How does a binder cover a surface where greasy side chains lie among charged ones? This site on a plasmid stabilization protein combines a helical face of that mixed kind with a strand that offers backbone hydrogen bonds, and any polar group shut away from water needs a new partner. The binder is a nanobody (VHH). All structures and binding effects described here are computed, with none measured.

Target sequence: MRKVIFLSPAEEEMLETARFYESQATGLGDDFQAEVQRMVQSILLHPNAGSLLSEEIRRRILRKFPFGILYAVEPDSIIIVAVMHLRRKPYYWKDRF

Starting nanobody: QVQLQESGGGLVQSGGSLRLSCAASRNGSRLLLMGWYRQAPGNQRELVASIWNFGISNYVDSVKGRFTISRDIAENTVYLQMNSLNPEDTAVYYCKGIGFSRKKLEDYWGKGTQVTVSS

Computed backbone of the complex, before any changes:
Amino acid sequence: MRKVIFLSPAEEEMLETARFYESQATGLGDDFQAEVQRMVQSILLHPNAGSLLSEEIRRRILRKFPFGILYAVEPDSIIIVAVMHLRRKPYYWKDRF
Amino acid sequence: QVQLQESGGGLVQSGGSLRLSCAASRNGSRLLLMGWYRQAPGNQRELVASIWNFGISNYVDSVKGRFTISRDIAENTVYLQMNSLNPEDTAVYYCKGIGFSRKKLEDYWGKGTQVTVSS
């Protein structure tokens, strides 16, 4: 099974988003992080299921939150490039990978 | 309130290895993310490695392939295996935890442990 590695900007996005949702309602930040966890497990099982946004970057969309998980597939790892709110500027993450 | 206790620091020769441990108090099961930061004199504290409660990790480029972070959820403990140490790794290493508390996500820091790598 591949390892999953967050790029630092993606980790920051996840933490900031979890912090935001928890401030909106108790437990909502934890619900967000749990949904990201389930999506990452799905990506590990089906790494090529995400839609290609570029030659190297795929995207899966969370069911309950307006966020996409952007990732690259490497031989030994899945690299999480962004935890992206779907209303952000397209390709703001382009220089991370 | 979560308290973090580091151990495993010390003096080691260049090329050597150390294993750091950070134990979290009884409320550590609430920690979403644990990790290690380091600070050399005159520098800002920088991320070394972090690990989520479900095993996703992050590393700064300078330690990739040499350091390994791991976490024992049952023991509320995070470890940093440091191999191929060089003098530039000399720093105080701080354990960090991030967890939910009373409608917010809070940061917790240990007091630090010194790692010194001699030439």
């Amino acid at each position: 099974m591949r390892k999953v590695i967050f790029l630092s900007p993606a980790e920051e996005e996840m933490l900031e988003t979890a912090r935001f949702y928890e401030s909106q309602a108790t437990g909502l930040g934890d619900d967000f992080q749990a949904e990201v966890q389930r999506m990452v497990q799905s990506i590990l099982l089906h790494p090529n299921a995400g839609s290609l946004l570029s030659e190297e970057i795929r995207r899966r969309i969370l069911r309950k939150f307006p966020f996409g998980i952007l990732y690259a597939v490497e031989p030994d790892s899945i690299i999480i490039v962004a935890v992206m709110h779907l209303r952000r500027k397209p390709y703001y993450w382009k220089d991370r990978f | 309130q979560v308290q973090l206790q580091e151990s495993g620091g010390g003096l080691v020769q260049s090329g050597g290895s150390l294993r750091l441990s950070c134990a979290a108090s009884r409320n550590g099961s609430r920690l979403l993310l644990m990790g290690w930061y380091r600070q050399a004199p005159g520098n800002q504290r920088e991320l070394v490695a972090s690990i989520w409660n479900f095993g996703i990790s992050n590393y700064v480029d300078s330690v990739k392939g040499r350091f390994t972070i791991s976490r024992d959820i049952a023991e509320n403990t995070v470890y940093l295996q440091m191999n191929s140490l060089n003098p530039e790794d000399t720093a105080v290493y701080y354990c960090k935890g991030i967890g939910f508390s009373r409608k917010k996500l809070e940061d917790y820091w240990g007091k630090g442990t010194q790692v010194t790598v001699s030439s």

Residues are numbered sequentially along each chain, without an antibody numbering scheme. Each variant is made from the current lead, the best design so far, and compared with it.

What happens when D107->T takes a negative charge out of CDR3? Predicted binding is stronger, and this variant becomes the current lead. The aspartate only grazes target R19, and threonine has no lasting contact. Elsewhere, binder F100 gains packing against target A18, while binder L105 loses its backbone hydrogen bond to R19. The benefit may come from the loop settling differently.

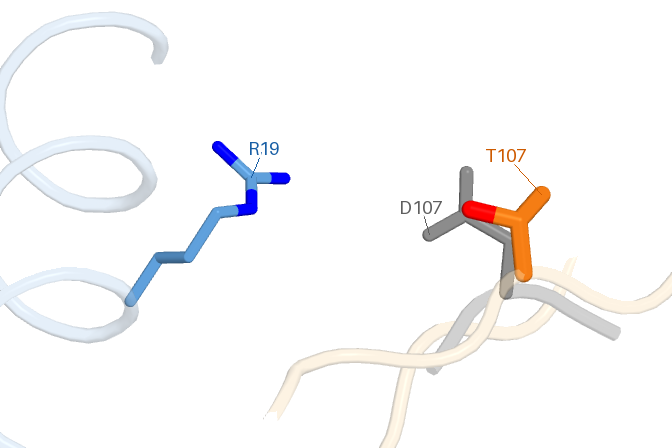
D107->T beside target R19, with the old side chain in gray, the new one in orange and the target in blue. The close-ups each come from a single predicted structure, whose polar contacts are dashed; the text goes by what most predictions agree on, which may be fewer bonds.

How does L105->H, in the same loop, fare? The modelled interaction gets much weaker. Leucine rests against target R19, whereas the histidine variant has no reliable bound pose. Arginine has a hydrocarbon stem beneath its charged tip, which probably suits leucine better than a polar ring.

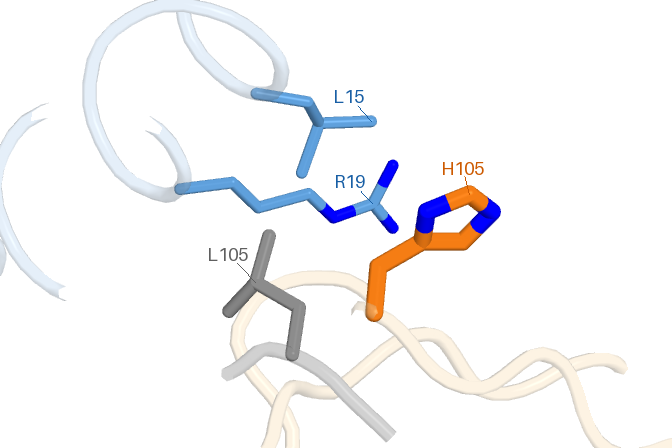
L105->H with target L15 and R19.

What does I56->E do in CDR2? It is predicted to destabilize the complex greatly. Isoleucine nestles against target V4, I5 and F6 on the strand and V40 on a helix. With glutamate, the nanobody cannot be placed with confidence, plausibly because burying a charge among these hydrophobic residues is costly.

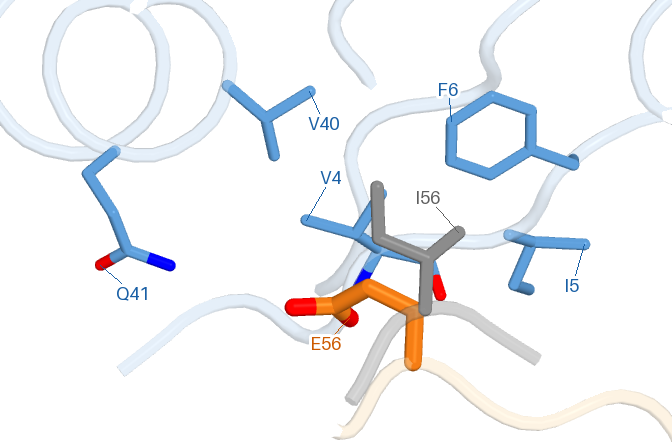
I56->E with target V4, I5, F6, V40 and Q41.

What if N58->Q lengthens a CDR2 amide by one carbon? The variant scores far below the current lead. Asparagine hydrogen-bonds to target S8 and E11, while glutamine turns to F6, touching it and bonding to its backbone. Binder W52 also loses contact with target F6, and binder I56 with target I5 and V40, suggesting that the extra length disturbs neighboring packing.

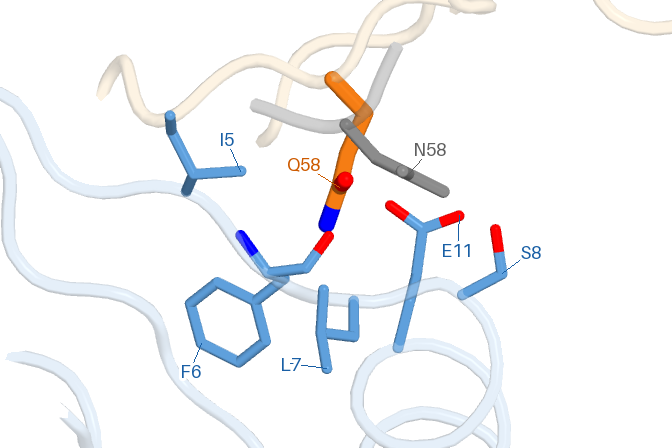
N58->Q with target I5, F6, L7, S8 and E11.

Does R30->K, which exchanges one positive CDR1 side chain for another, make a difference? The modelled interaction gets stronger, and the substitution joins T107 in the current lead. Neither arginine nor lysine holds a steady contact with the target here, so the contacts do not explain the gain.

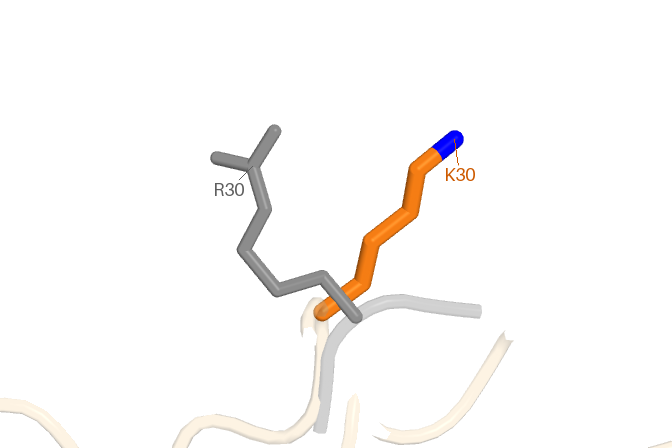
R30->K, with no target residue near enough to be drawn.

What follows from W52->V in CDR2? Predicted binding is far weaker. Tryptophan spreads across target F6, E11, M14 and L15 and also hydrogen-bonds to E11. Valine is hydrophobic too, but has neither that reach nor a side-chain donor, which may be why no convincing complex emerges.

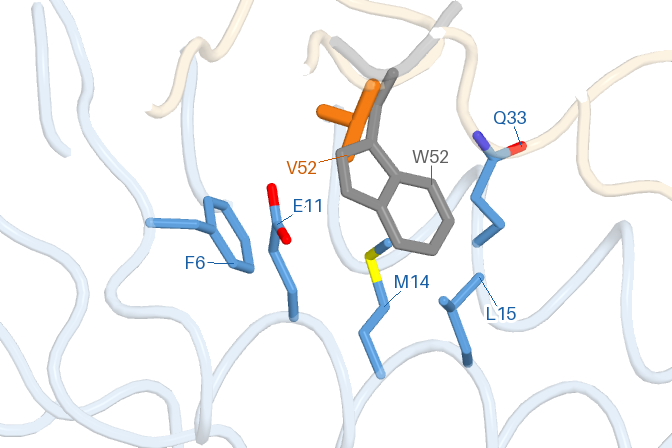
W52->V with target F6, E11, M14, L15 and Q33.

And if G55->L adds a side chain to CDR2? This variant scores below the current lead. Glycine just brushes target V4, and leucine finds no consistent partner despite its size. Glycine allows backbone angles that other residues resist, so the cost may lie in the shape of the loop.

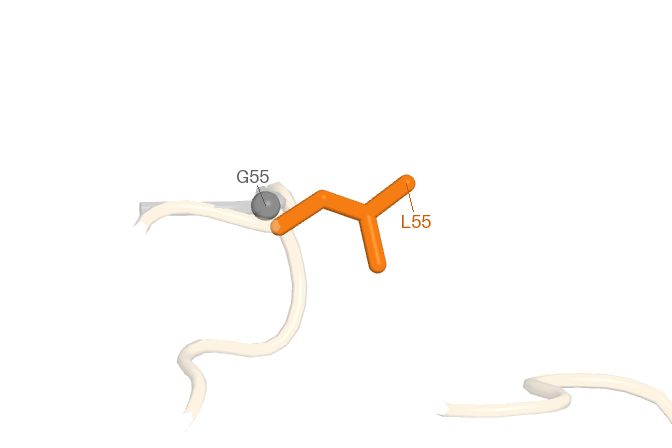
G55->L, with no target residue close enough to appear.

How does the complex respond to L32->T in CDR1? The modelled interaction becomes much weaker. Leucine lies against target Q33, and with threonine the binding pose is uncertain. A shorter side chain that branches next to the backbone may fail to reach Q33, or may alter the loop.

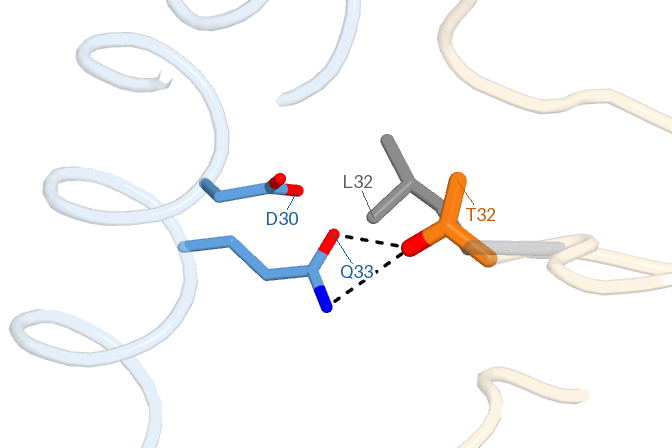
L32->T with target D30 and Q33.

What comes of placing a ring in CDR2 with S57->H? Predicted binding is much weaker. Both residues pair with target V4 and F6 through backbone-to-backbone hydrogen bonds, as strands do in a sheet. Next door, however, binder N58 loses its packing against target F6 and E11 and its hydrogen bond to E11, so the harm appears to be indirect.

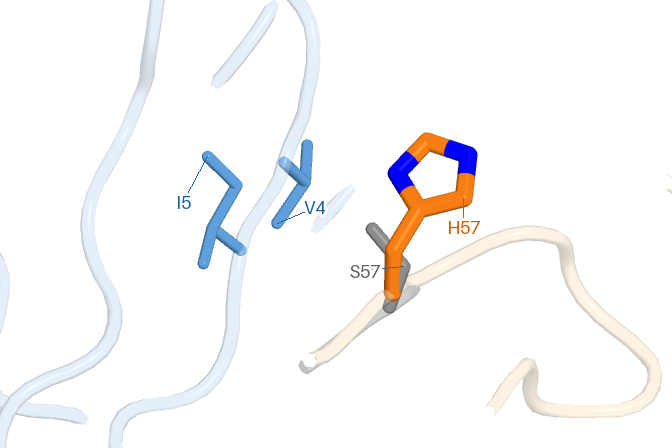
S57->H with target V4 and I5.

What is the effect of S50->T, which adds a methyl group in CDR2? Predicted binding is about the same, and the current lead keeps serine. Both side chains hydrogen-bond to target E11. The hydroxyl is preserved, and there seems to be room for the methyl without any reward for it.

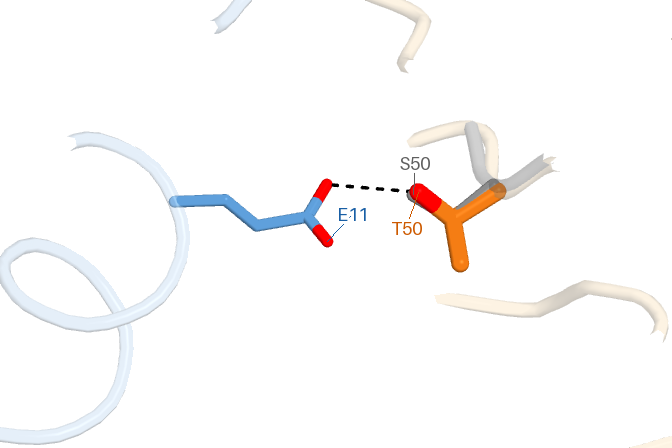
S50->T with target E11.

How does an aromatic ring do in CDR3, with L105->F? It is predicted to destabilize the complex severely. In the current lead, leucine touches target L15 and R19, but the phenylalanine variant yields no dependable pose. Hydrophobicity alone is apparently insufficient, and leucine's branched shape may fit this helix better than a flat ring.

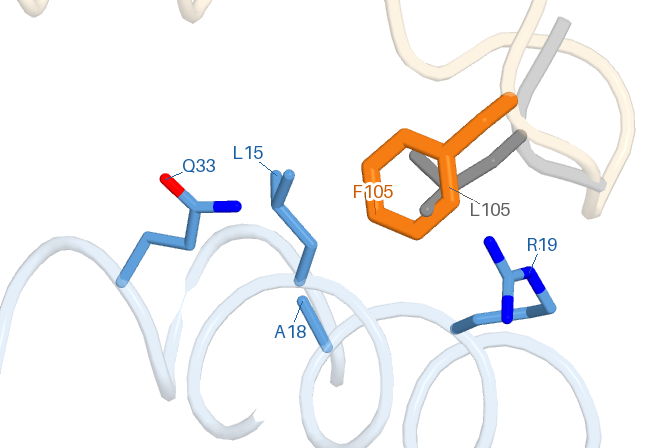
L105->F with target L15, A18, R19 and Q33.

What if F100->R brings a positive charge into CDR3? The variant scores far below the current lead. Phenylalanine covers target A18, E22, G29 and D30. Arginine exchanges that packing for a salt bridge to D30, and binder L33 loses touch with target E11. The small alanine and glycine probably leave a shallow bed for a ring, whose loss the charge pair does not repay.

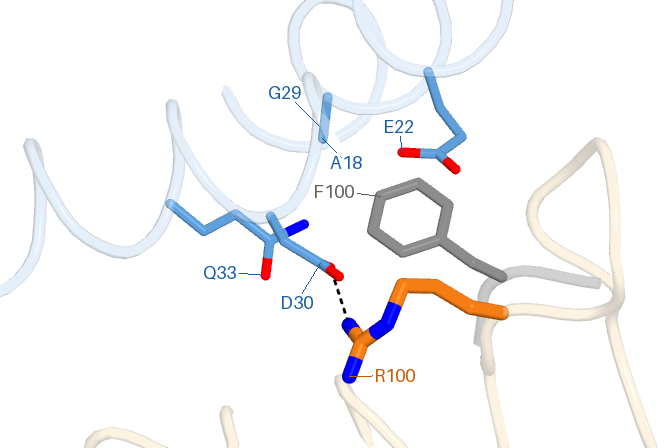
F100->R with target A18, E22, G29, D30 and Q33.

What does N58->Q do now that the current lead carries K30? Predicted binding is again far weaker. This time glutamine keeps hydrogen bonds to target S8 and E11 and adds one to the S8 backbone, while binder N53 gains one to target Q33. Packing at position 58 shifts from target F6 and E11 to S8. The contacts give no clear cause, though both attempts suggest that asparagine's length fits better.

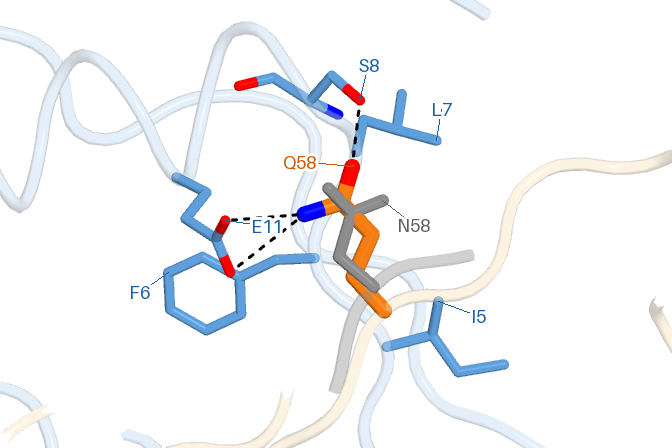
N58->Q shown with target I5, F6, L7, S8 and E11.

Where does W52->N leave the design? The modelled interaction gets far weaker, with no trustworthy pose. Asparagine could in principle replace tryptophan's hydrogen bond to target E11, but it could hardly span F6, M14 and L15 as well. Taken with the valine result, this points to a need for the broad ring.

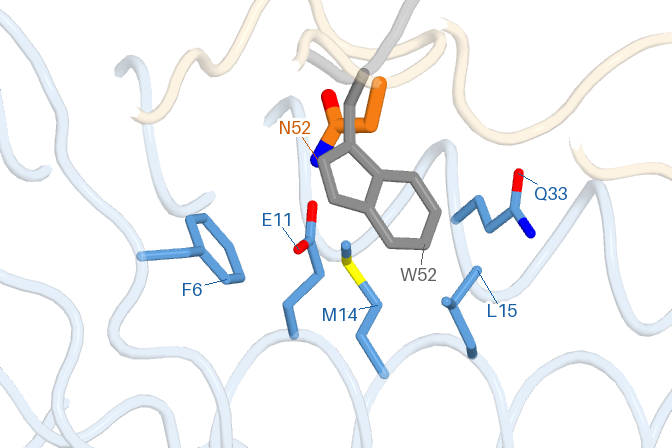
W52->N with target F6, E11, M14, L15 and Q33.

What happens when F54->Y adds a hydroxyl to a CDR2 ring? Predicted binding is much weaker. Phenylalanine sits against target M14, Q33 and Q37, while the tyrosine variant cannot be positioned reliably. The tip of the ring may lack either the space or a hydrogen-bond partner for the added oxygen.

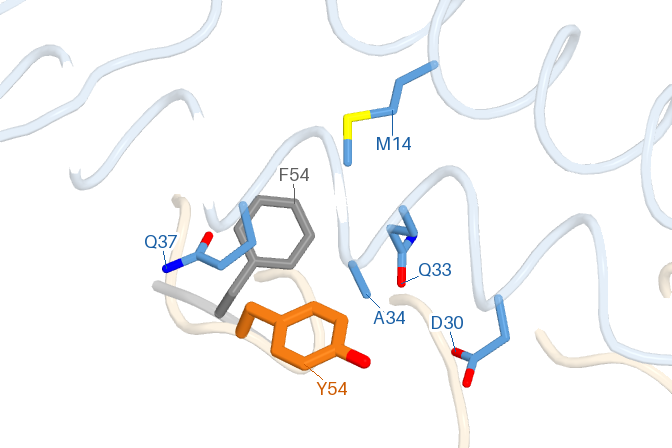
F54->Y with target M14, D30, Q33, A34 and Q37.

How does L32->N, putting an amide in CDR1, turn out? It is predicted to stabilize the complex and is carried forward with K30 and T107. Where leucine simply leans on target Q33, asparagine hydrogen-bonds to both D30 and Q33, a plausible match for this polar stretch of helix. Binder K30 now forms a salt bridge with target D30, and target Q33 gains packing from binder W52 and a hydrogen bond from binder N53, although binder L33 loses contact with target E11. Since threonine does poorly here, the amide's geometry probably matters more than polarity alone.

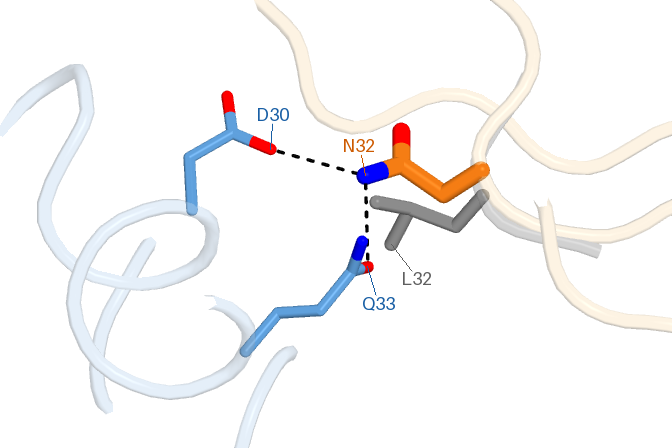
L32->N with target D30 and Q33.

What does the larger side chain of L105->W do in CDR3? The variant scores far below the current lead. Tryptophan touches target L15 as well as R19, leucine's partner in this lead, and binder R102 gains a backbone hydrogen bond to target E22. However, binder K103 comes away from target T26. Accommodating the bulk may displace the loop at a cost that outweighs the new contacts.

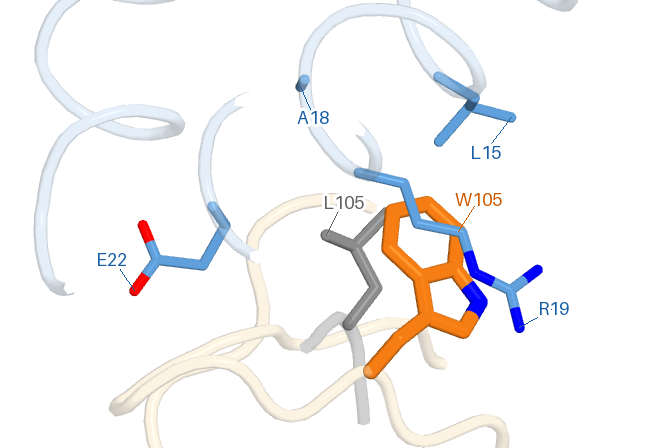
L105->W with target L15, A18, R19 and E22.

And a smaller one, with L105->S? The modelled interaction again gets much weaker. Serine still touches target R19 and even hydrogen-bonds to it, but the surrounding interface shifts. Binder L33 moves from target L15 to E11, binder F100 leaves target G29 and picks up L15 and R19, and binder S57 loses its backbone bond to target V4. Leucine may serve as a spacer that keeps the nanobody seated.

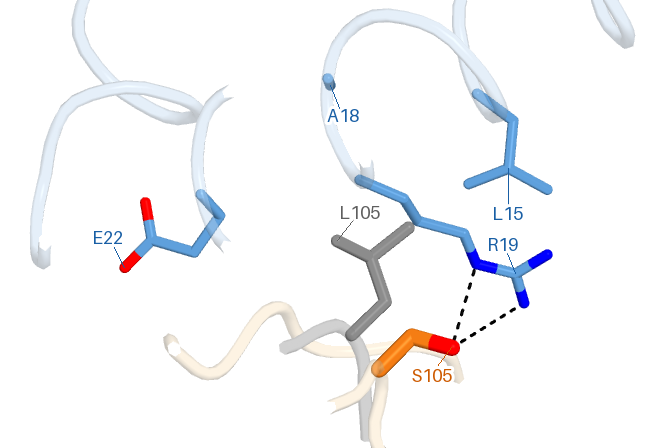
L105->S with target L15, A18, R19 and E22.

What results from making a CDR2 position hydrophobic with S57->L? Predicted binding is essentially unchanged, so serine stays. The backbone hydrogen bonds to target V4 and F6 persist with leucine. Because this contact runs through the main chain, the side chain seems to have some freedom, although histidine shows that it has limits.

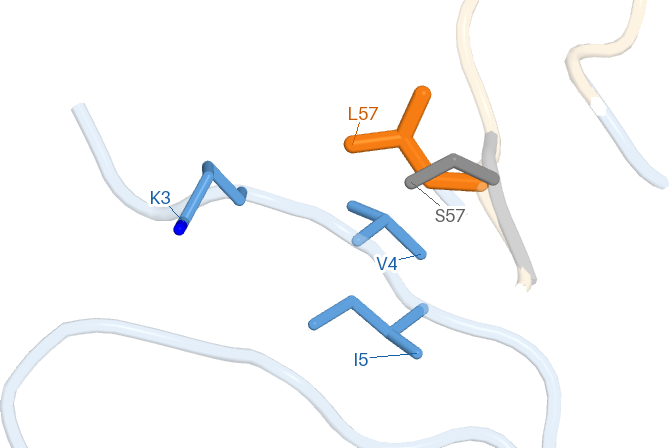
S57->L with target K3, V4 and I5.

Which design comes out best overall? It is the nanobody carrying R30->K, L32->N and D107->T, which scores far above the starting design and has a confidently predicted interface.

Final nanobody: QVQLQESGGGLVQSGGSLRLSCAASRNGSKLNLMGWYRQAPGNQRELVASIWNFGISNYVDSVKGRFTISRDIAENTVYLQMNSLNPEDTAVYYCKGIGFSRKKLETYWGKGTQVTVSS

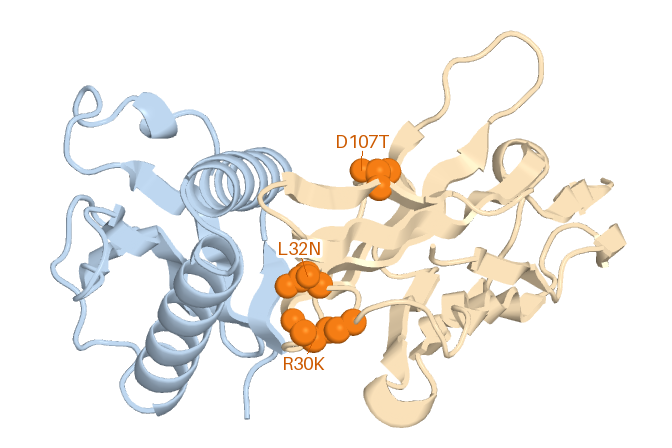
The whole final complex, with the target in pale blue, the binder in pale orange and the side chains changed by R30->K, L32->N and D107->T as orange spheres.

What, then, does this target want from a binder? The predictions favor a CDR2 with a broad tryptophan at 52 over target F6, M14 and L15, phenylalanine at 54 against Q33 and Q37, and a hydrophobic isoleucine at 56 against the strand. The backbone at 57 pairs with that strand, while a small hydroxyl side chain at 50 and a short amide at 58 satisfy target E11. In CDR3, they favor an aromatic ring at 100 over target A18 and G29, leucine at 105 against R19, and threonine over aspartate at 107. In CDR1, asparagine at 32 meets target D30 and Q33, with lysine at 30 completing a salt bridge to D30.

The predictions argue against shrinking binder W52, adding a hydroxyl at 54, replacing glycine with leucine at 55 and lengthening the amide at 58. They also disfavor glutamate at 56, arginine at 100, threonine at 32, histidine at 57, and either a ring or serine at 105. The favored approach preserves the closely fitted hydrophobic contacts and adjusts the polar residues around them.